Stepwise replacements in a nanobody modelled against an S1-like domain-containing protein

The target was an S1-like domain-containing protein from Verrucomicrobiales: MPKKSSISESDQIIGKAIIIEQLTESIVRASLPNGKIIHAHLPLKIKDKTTLTIGECILVRMNPYDFSRGRIIIDE

The starting nanobody, numbered sequentially rather than by an antibody scheme, was: QVQLQESGGGLVQAGSSLRLACAATGSLSDFLRLGWYRQAPGKQRGMVAIIVSESITLYADSVKGRFTISRDNAKNTVYLQMNSLKPEDTATYYCHAREYRLDGYTLSSIDYWGQGTQVTVSS

All structures and binding changes described here were computed, and none was measured in the laboratory.

In step 1, the model suggested that I to K at position 50 (CDR2), together with Y to W at position 105 (CDR3), lowered affinity. Neither the starting design nor the variant could be placed reliably on the target, so no contact explained the difference. The starting sequence remained the working design.

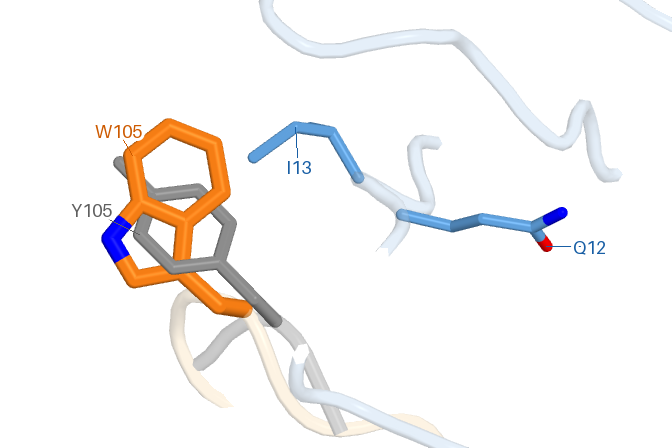
Y to W at position 105 beside target Q12 and I13, with the old side chain in gray, the new one in orange and target residues in blue. Dashes in these pictures mark polar contacts in a single prediction; only those that persist from model to model count as bonds in the text.

Swapped into the working design in step 2, F to D at position 31 (CDR1) and L to P at position 102 (CDR3) impaired predicted binding. The pair removed hydrophobic side chains and constrained the CDR3 backbone, but with the pose still uncertain, the cause was unclear. Both were discarded.

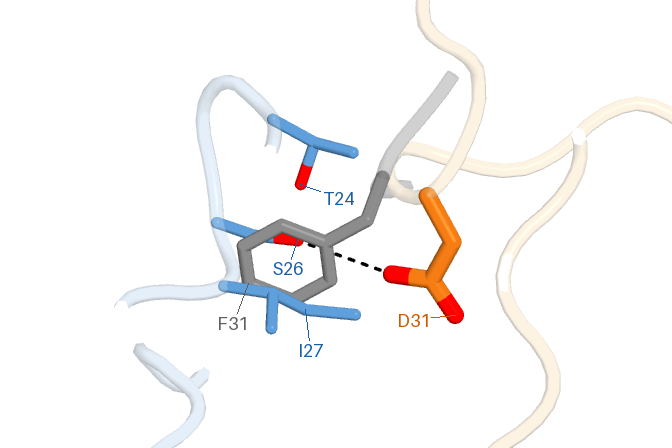
F to D at position 31 near target T24, S26 and I27, with the old binder laid onto the new pose.

Once S to T at position 53 (CDR2) and Y to K at position 100 (CDR3) were introduced in step 3, the modelled interaction stayed about the same. The added methyl group and positive charge produced no dependable pose, and neither was kept.

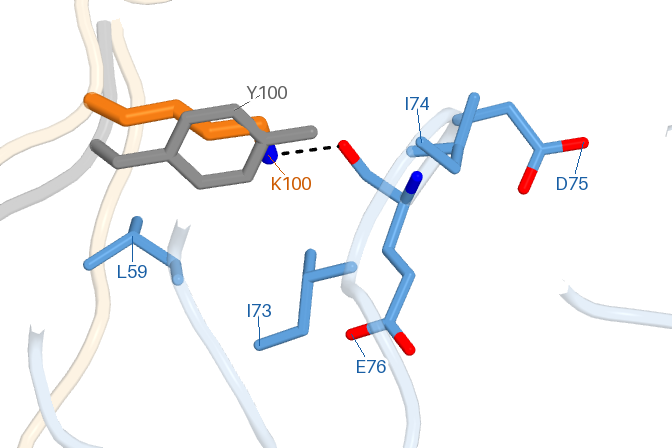
Y to K at position 100 with target L59, I73, I74, D75 and E76.

For step 4, the model indicated that F to L at position 31 and Y to L at position 100 left affinity lower than before. Both exchanged an aromatic ring for a branched aliphatic group. The binding mode remained unresolved, and the pair was dropped.

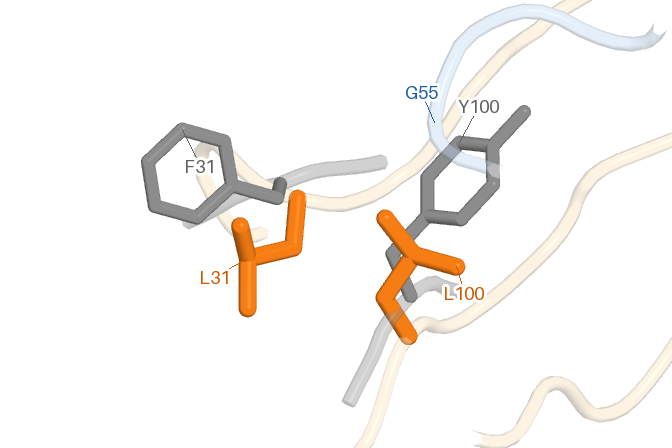
Y to L at position 100 and F to L at position 31, with target G55 and the old binder laid onto the new pose.

Applied in step 5, V to L at position 52 and T to R at position 57, both in CDR2, reduced predicted binding. Both side chains grew, but there were again no trustworthy contacts to interpret. The starting sequence was retained.

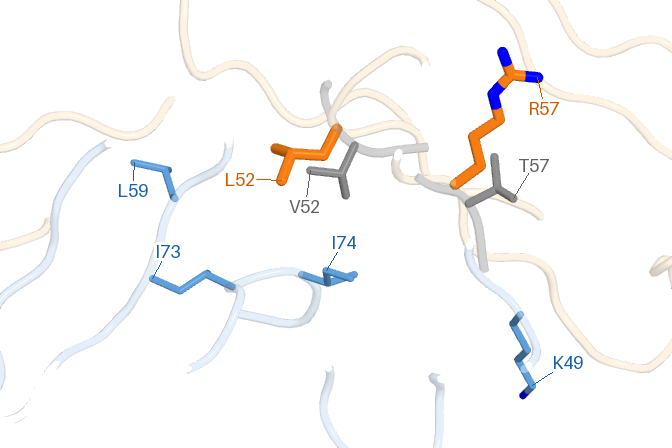
T to R at position 57 and V to L at position 52, with target K49, L59, I73 and I74.

With E to Q at position 54 (CDR2) and D to F at position 103 (CDR3) in place in step 6, the computed interaction strengthened. A defined pose emerged, with Q54 resting against target E56 and F103 making no consistent contact. Removing a negative charge beside E56 may have relieved repulsion, although the two replacements were not tested separately. Both entered the working design.

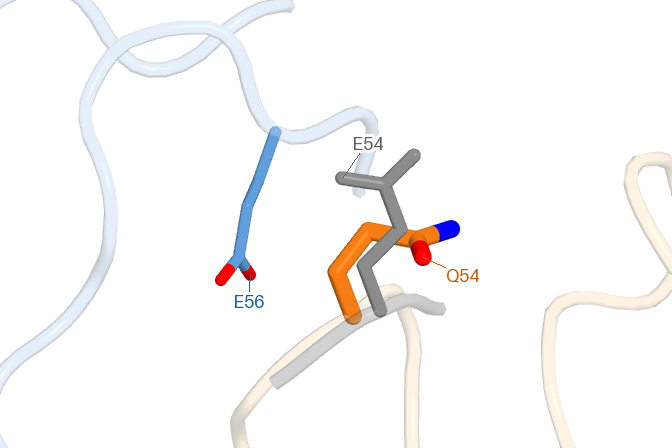
E to Q at position 54 beside target E56.

In step 7, the model suggested that E to D at position 99 and L to I at position 102, both in CDR3, raised affinity. Position 99 had no stable contact before or after. L102 had packed against target I14, whereas I102 also reached K16 and L59. Binder F31 gained contact with target K16, C57 and I58, while binder L32 lost C57 and L59, and binder R33 lost D75. Isoleucine's branching may have fitted this largely nonpolar strand surface better, though D99 could have contributed indirectly. Both were carried forward.

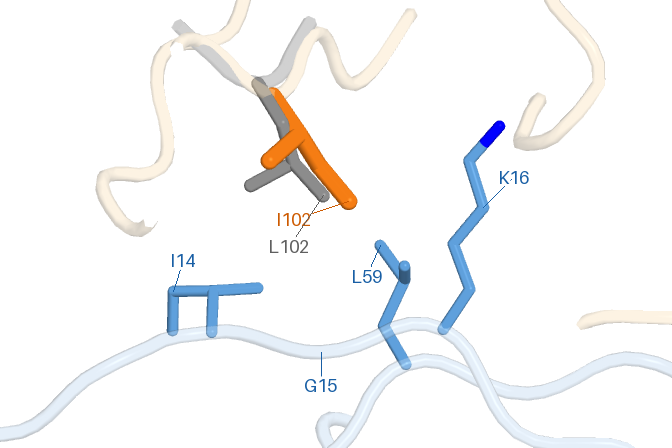
L to I at position 102 with target I14, G15, K16 and L59.

Introduced alone in step 8, T to Y at position 57 impaired predicted binding. T57 had grazed target I46, and the larger tyrosine found no lasting partner. Binder S55 gained packing against target L52 and a hydrogen bond to the T53 backbone, so the contacts did not readily explain the loss. T57 was kept.

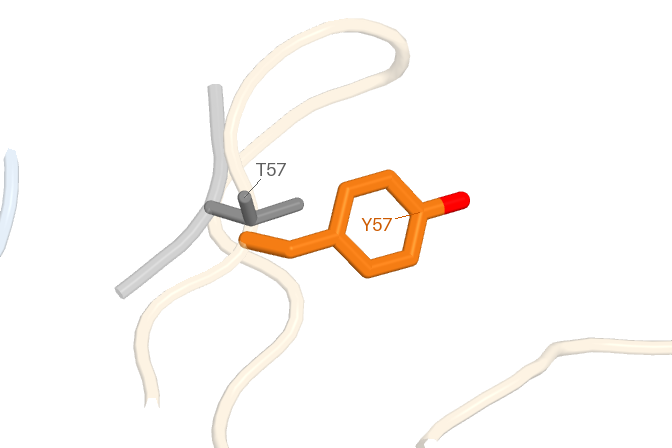
T to Y at position 57, with no target residue close enough to be drawn.

Once R to L at position 33 (CDR1) was made in step 9, the modelled interaction weakened. R33 had hydrogen-bonded to the backbone of target I74, which a leucine side chain cannot do. The nanobody adopted a different pose, with L33 against target I18. This suggested that the arginine helped fix the orientation, and it was retained.

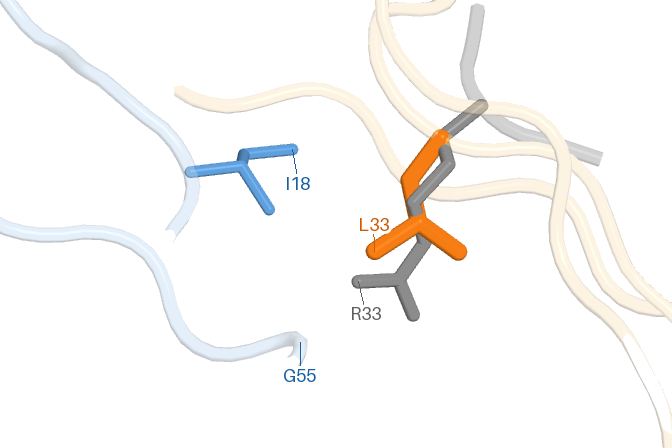
R to L at position 33 with target I18 and G55, the old binder laid onto the new pose.

For step 10, the model indicated that F to H at position 31 and I to M at position 56 (CDR2) lowered affinity. H31 kept target K16, C57 and L59 but lost I58. M56 kept target L52 and I74, exchanging L42 for I58 and I72. Binder T57 gained a backbone hydrogen bond to target T50, but binder I50, Y100 and I102 lost packing against D75, E76 and L59, respectively. The more polar ring or the more flexible methionine may have loosened the fit, and neither was adopted.

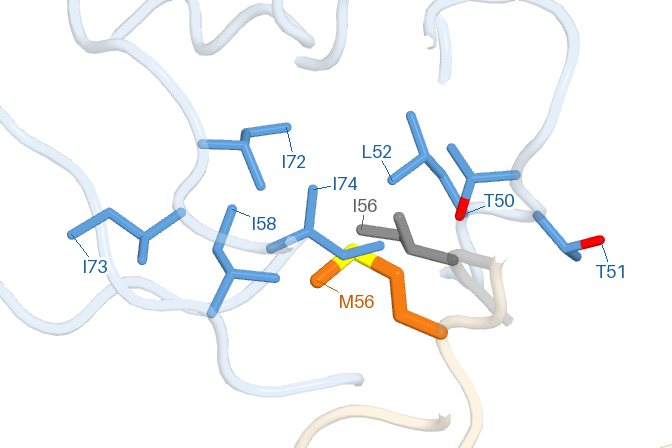
I to M at position 56 among target T50, T51, L52, I58, I72, I73 and I74.

Swapped in for step 11, R to E at position 33 and Y to L at position 100 severely impaired predicted binding. R33 had bonded to the target I74 backbone, while Y100 had packed against L59, I73 and E76 and bonded to the E76 backbone. The variant had no reliable pose. Neither new side chain could donate those hydrogen bonds, and glutamate may have been repelled by the target's acidic C-terminal end. The effects could not be separated, and both replacements were rejected.

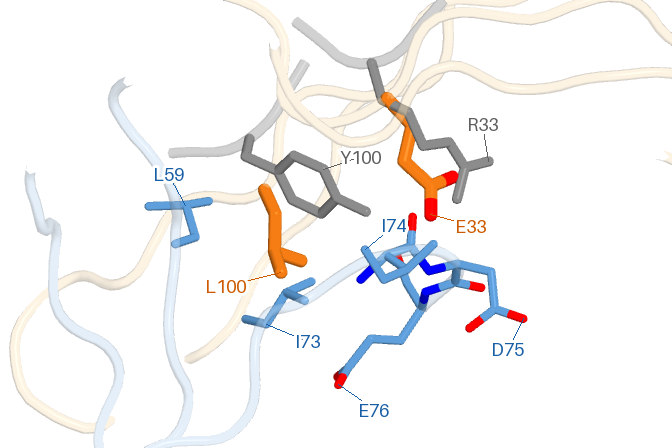
Y to L at position 100 and R to E at position 33 with target L59, I73, I74, D75 and E76, the variant laid onto the earlier pose.

Once F to S at position 31 was introduced in step 12, the computed interaction weakened sharply. F31 had covered target K16, C57, I58 and L59, whereas the serine variant could not be positioned with confidence. The design apparently depended on a large nonpolar side chain here at this stage, so F31 stayed.

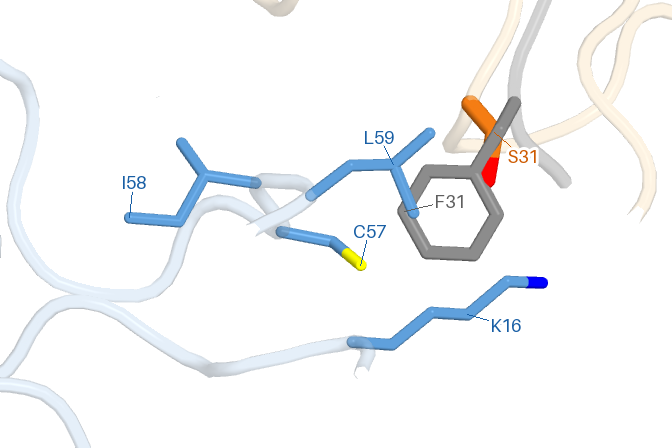
F to S at position 31 with target K16, C57, I58 and L59.

In step 13, the model suggested that Y to D at position 100 left affinity far higher than before. D100 gave up the tyrosine's contacts with target I73 and E76, still packed against L59, and hydrogen-bonded through its own backbone to K16. Binder L32 regained target C57 and L59, and binder R33 added a bond to the E76 backbone, while F31 withdrew from K16, C57 and I58. The shorter side chain may have allowed CDR1 and CDR3 to settle differently. Its charge could also have suited nearby K16, although no salt bridge was seen. D100 joined the working design.

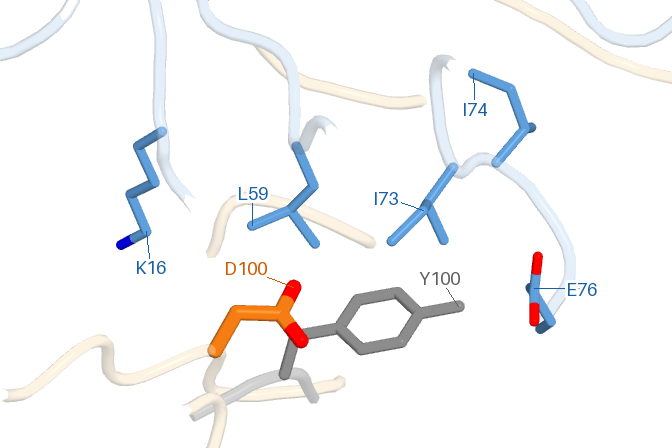
Y to D at position 100 with target K16, L59, I73, I74 and E76.

Applied together in step 14, D to F at position 100 and L to K at position 107 (CDR3) greatly reduced predicted binding. F100 packed against target I14, L59 and I73 but lacked the bond to K16. L107 had lain against target I14 and L59, whereas K107 only brushed S10. Binder F31 displaced L32 on target C57 and L59, binder S53 lost packing on C57, and binder R98 gained it on E76. Renewed bulk at 100 and a charge in place of nonpolar packing at 107 were both plausible causes. Neither replacement was kept.

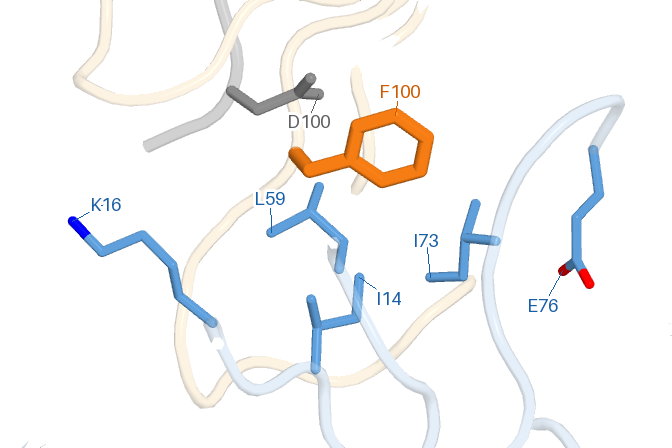
D to F at position 100 with target I14, K16, L59, I73 and E76.

With Y to F at position 59 (CDR2) made in step 15, the modelled interaction persisted essentially unaltered. Either ring made only glancing contact with target K49, suggesting that the hydroxyl contributed little. The working design kept Y59.

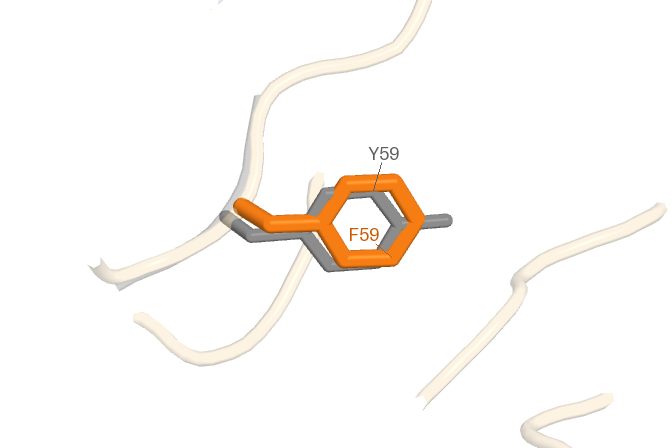
Y to F at position 59, with no target residue near enough to be drawn.

For step 16, the model indicated that L to Y at position 32 (CDR1) and T to D at position 57 left affinity much lower. Binder L32 had packed against target C57 and L59. In a different pose, Y32 bonded to the backbones of target I18 and S31 and packed against target I18, L32 and P33. D57 lost the threonine's light contacts with target K49, T50 and T51. Tyrosine may have been too large for the original site, but its effect was not isolated. Both were discarded.

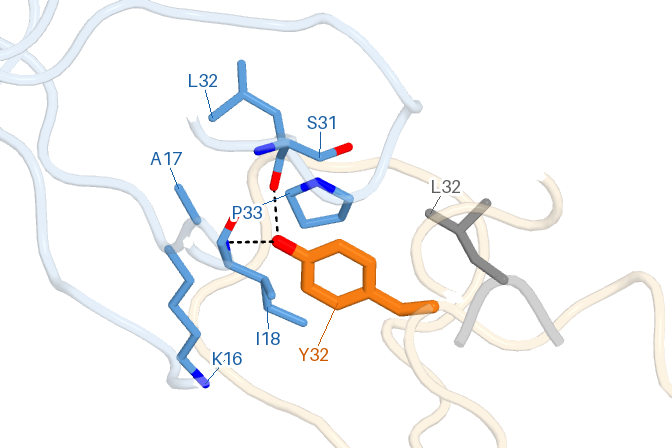
L to Y at position 32 with target K16, A17, I18, S31, L32 and P33, the old binder laid onto the new pose.

The best design was the one from step 13, carrying Q54, D99, D100, I102 and F103. It had a confidently modelled interface and far better predicted binding than the start. Its sequence was: QVQLQESGGGLVQAGSSLRLACAATGSLSDFLRLGWYRQAPGKQRGMVAIIVSQSITLYADSVKGRFTISRDNAKNTVYLQMNSLKPEDTATYYCHARDDRIFGYTLSSIDYWGQGTQVTVSS

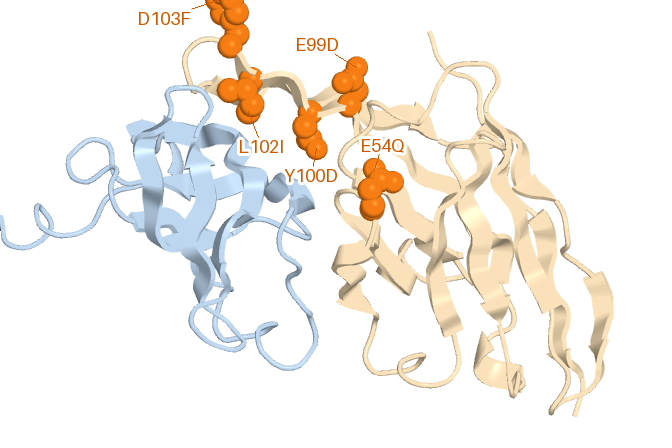
The final complex, with the target in pale blue, the binder in pale orange and side chains differing from the start as orange spheres.

Overall, the predictions favored aliphatic side chains on the target's strand surface, with binder L32 on C57 and L59, I102 on I14 and K16, and L107 on I14 and L59. Binder Y105 extended this patch by packing against I13 and pairing with the I14 backbone. They also favored a short aspartate at binder position 100 and a hydrogen-bond donor at 33, where arginine reached the target backbone at I74 and E76, joined at E76 by binder R98.

In CDR2, neutral polar S53, Q54 and S55 hydrogen-bonded to target E56, while nonpolar I50, V52, I56 and L58 lay against a surface that included target I46, L52, I74 and D75. Framework D61 formed a salt bridge with target K49, and framework K64 bonded to the D48 backbone. Most of these contacts were not tested individually.

The predictions argued against leucine at binder position 33, tyrosine at 57 and a return to tyrosine at 100. Serine at 31 was also disfavored, though it was tested only while F31 still lay in the interface. On the weaker evidence of paired replacements, acidic residues at 33 or 54, a bulky ring at 32 and lysine at 107 were also best avoided.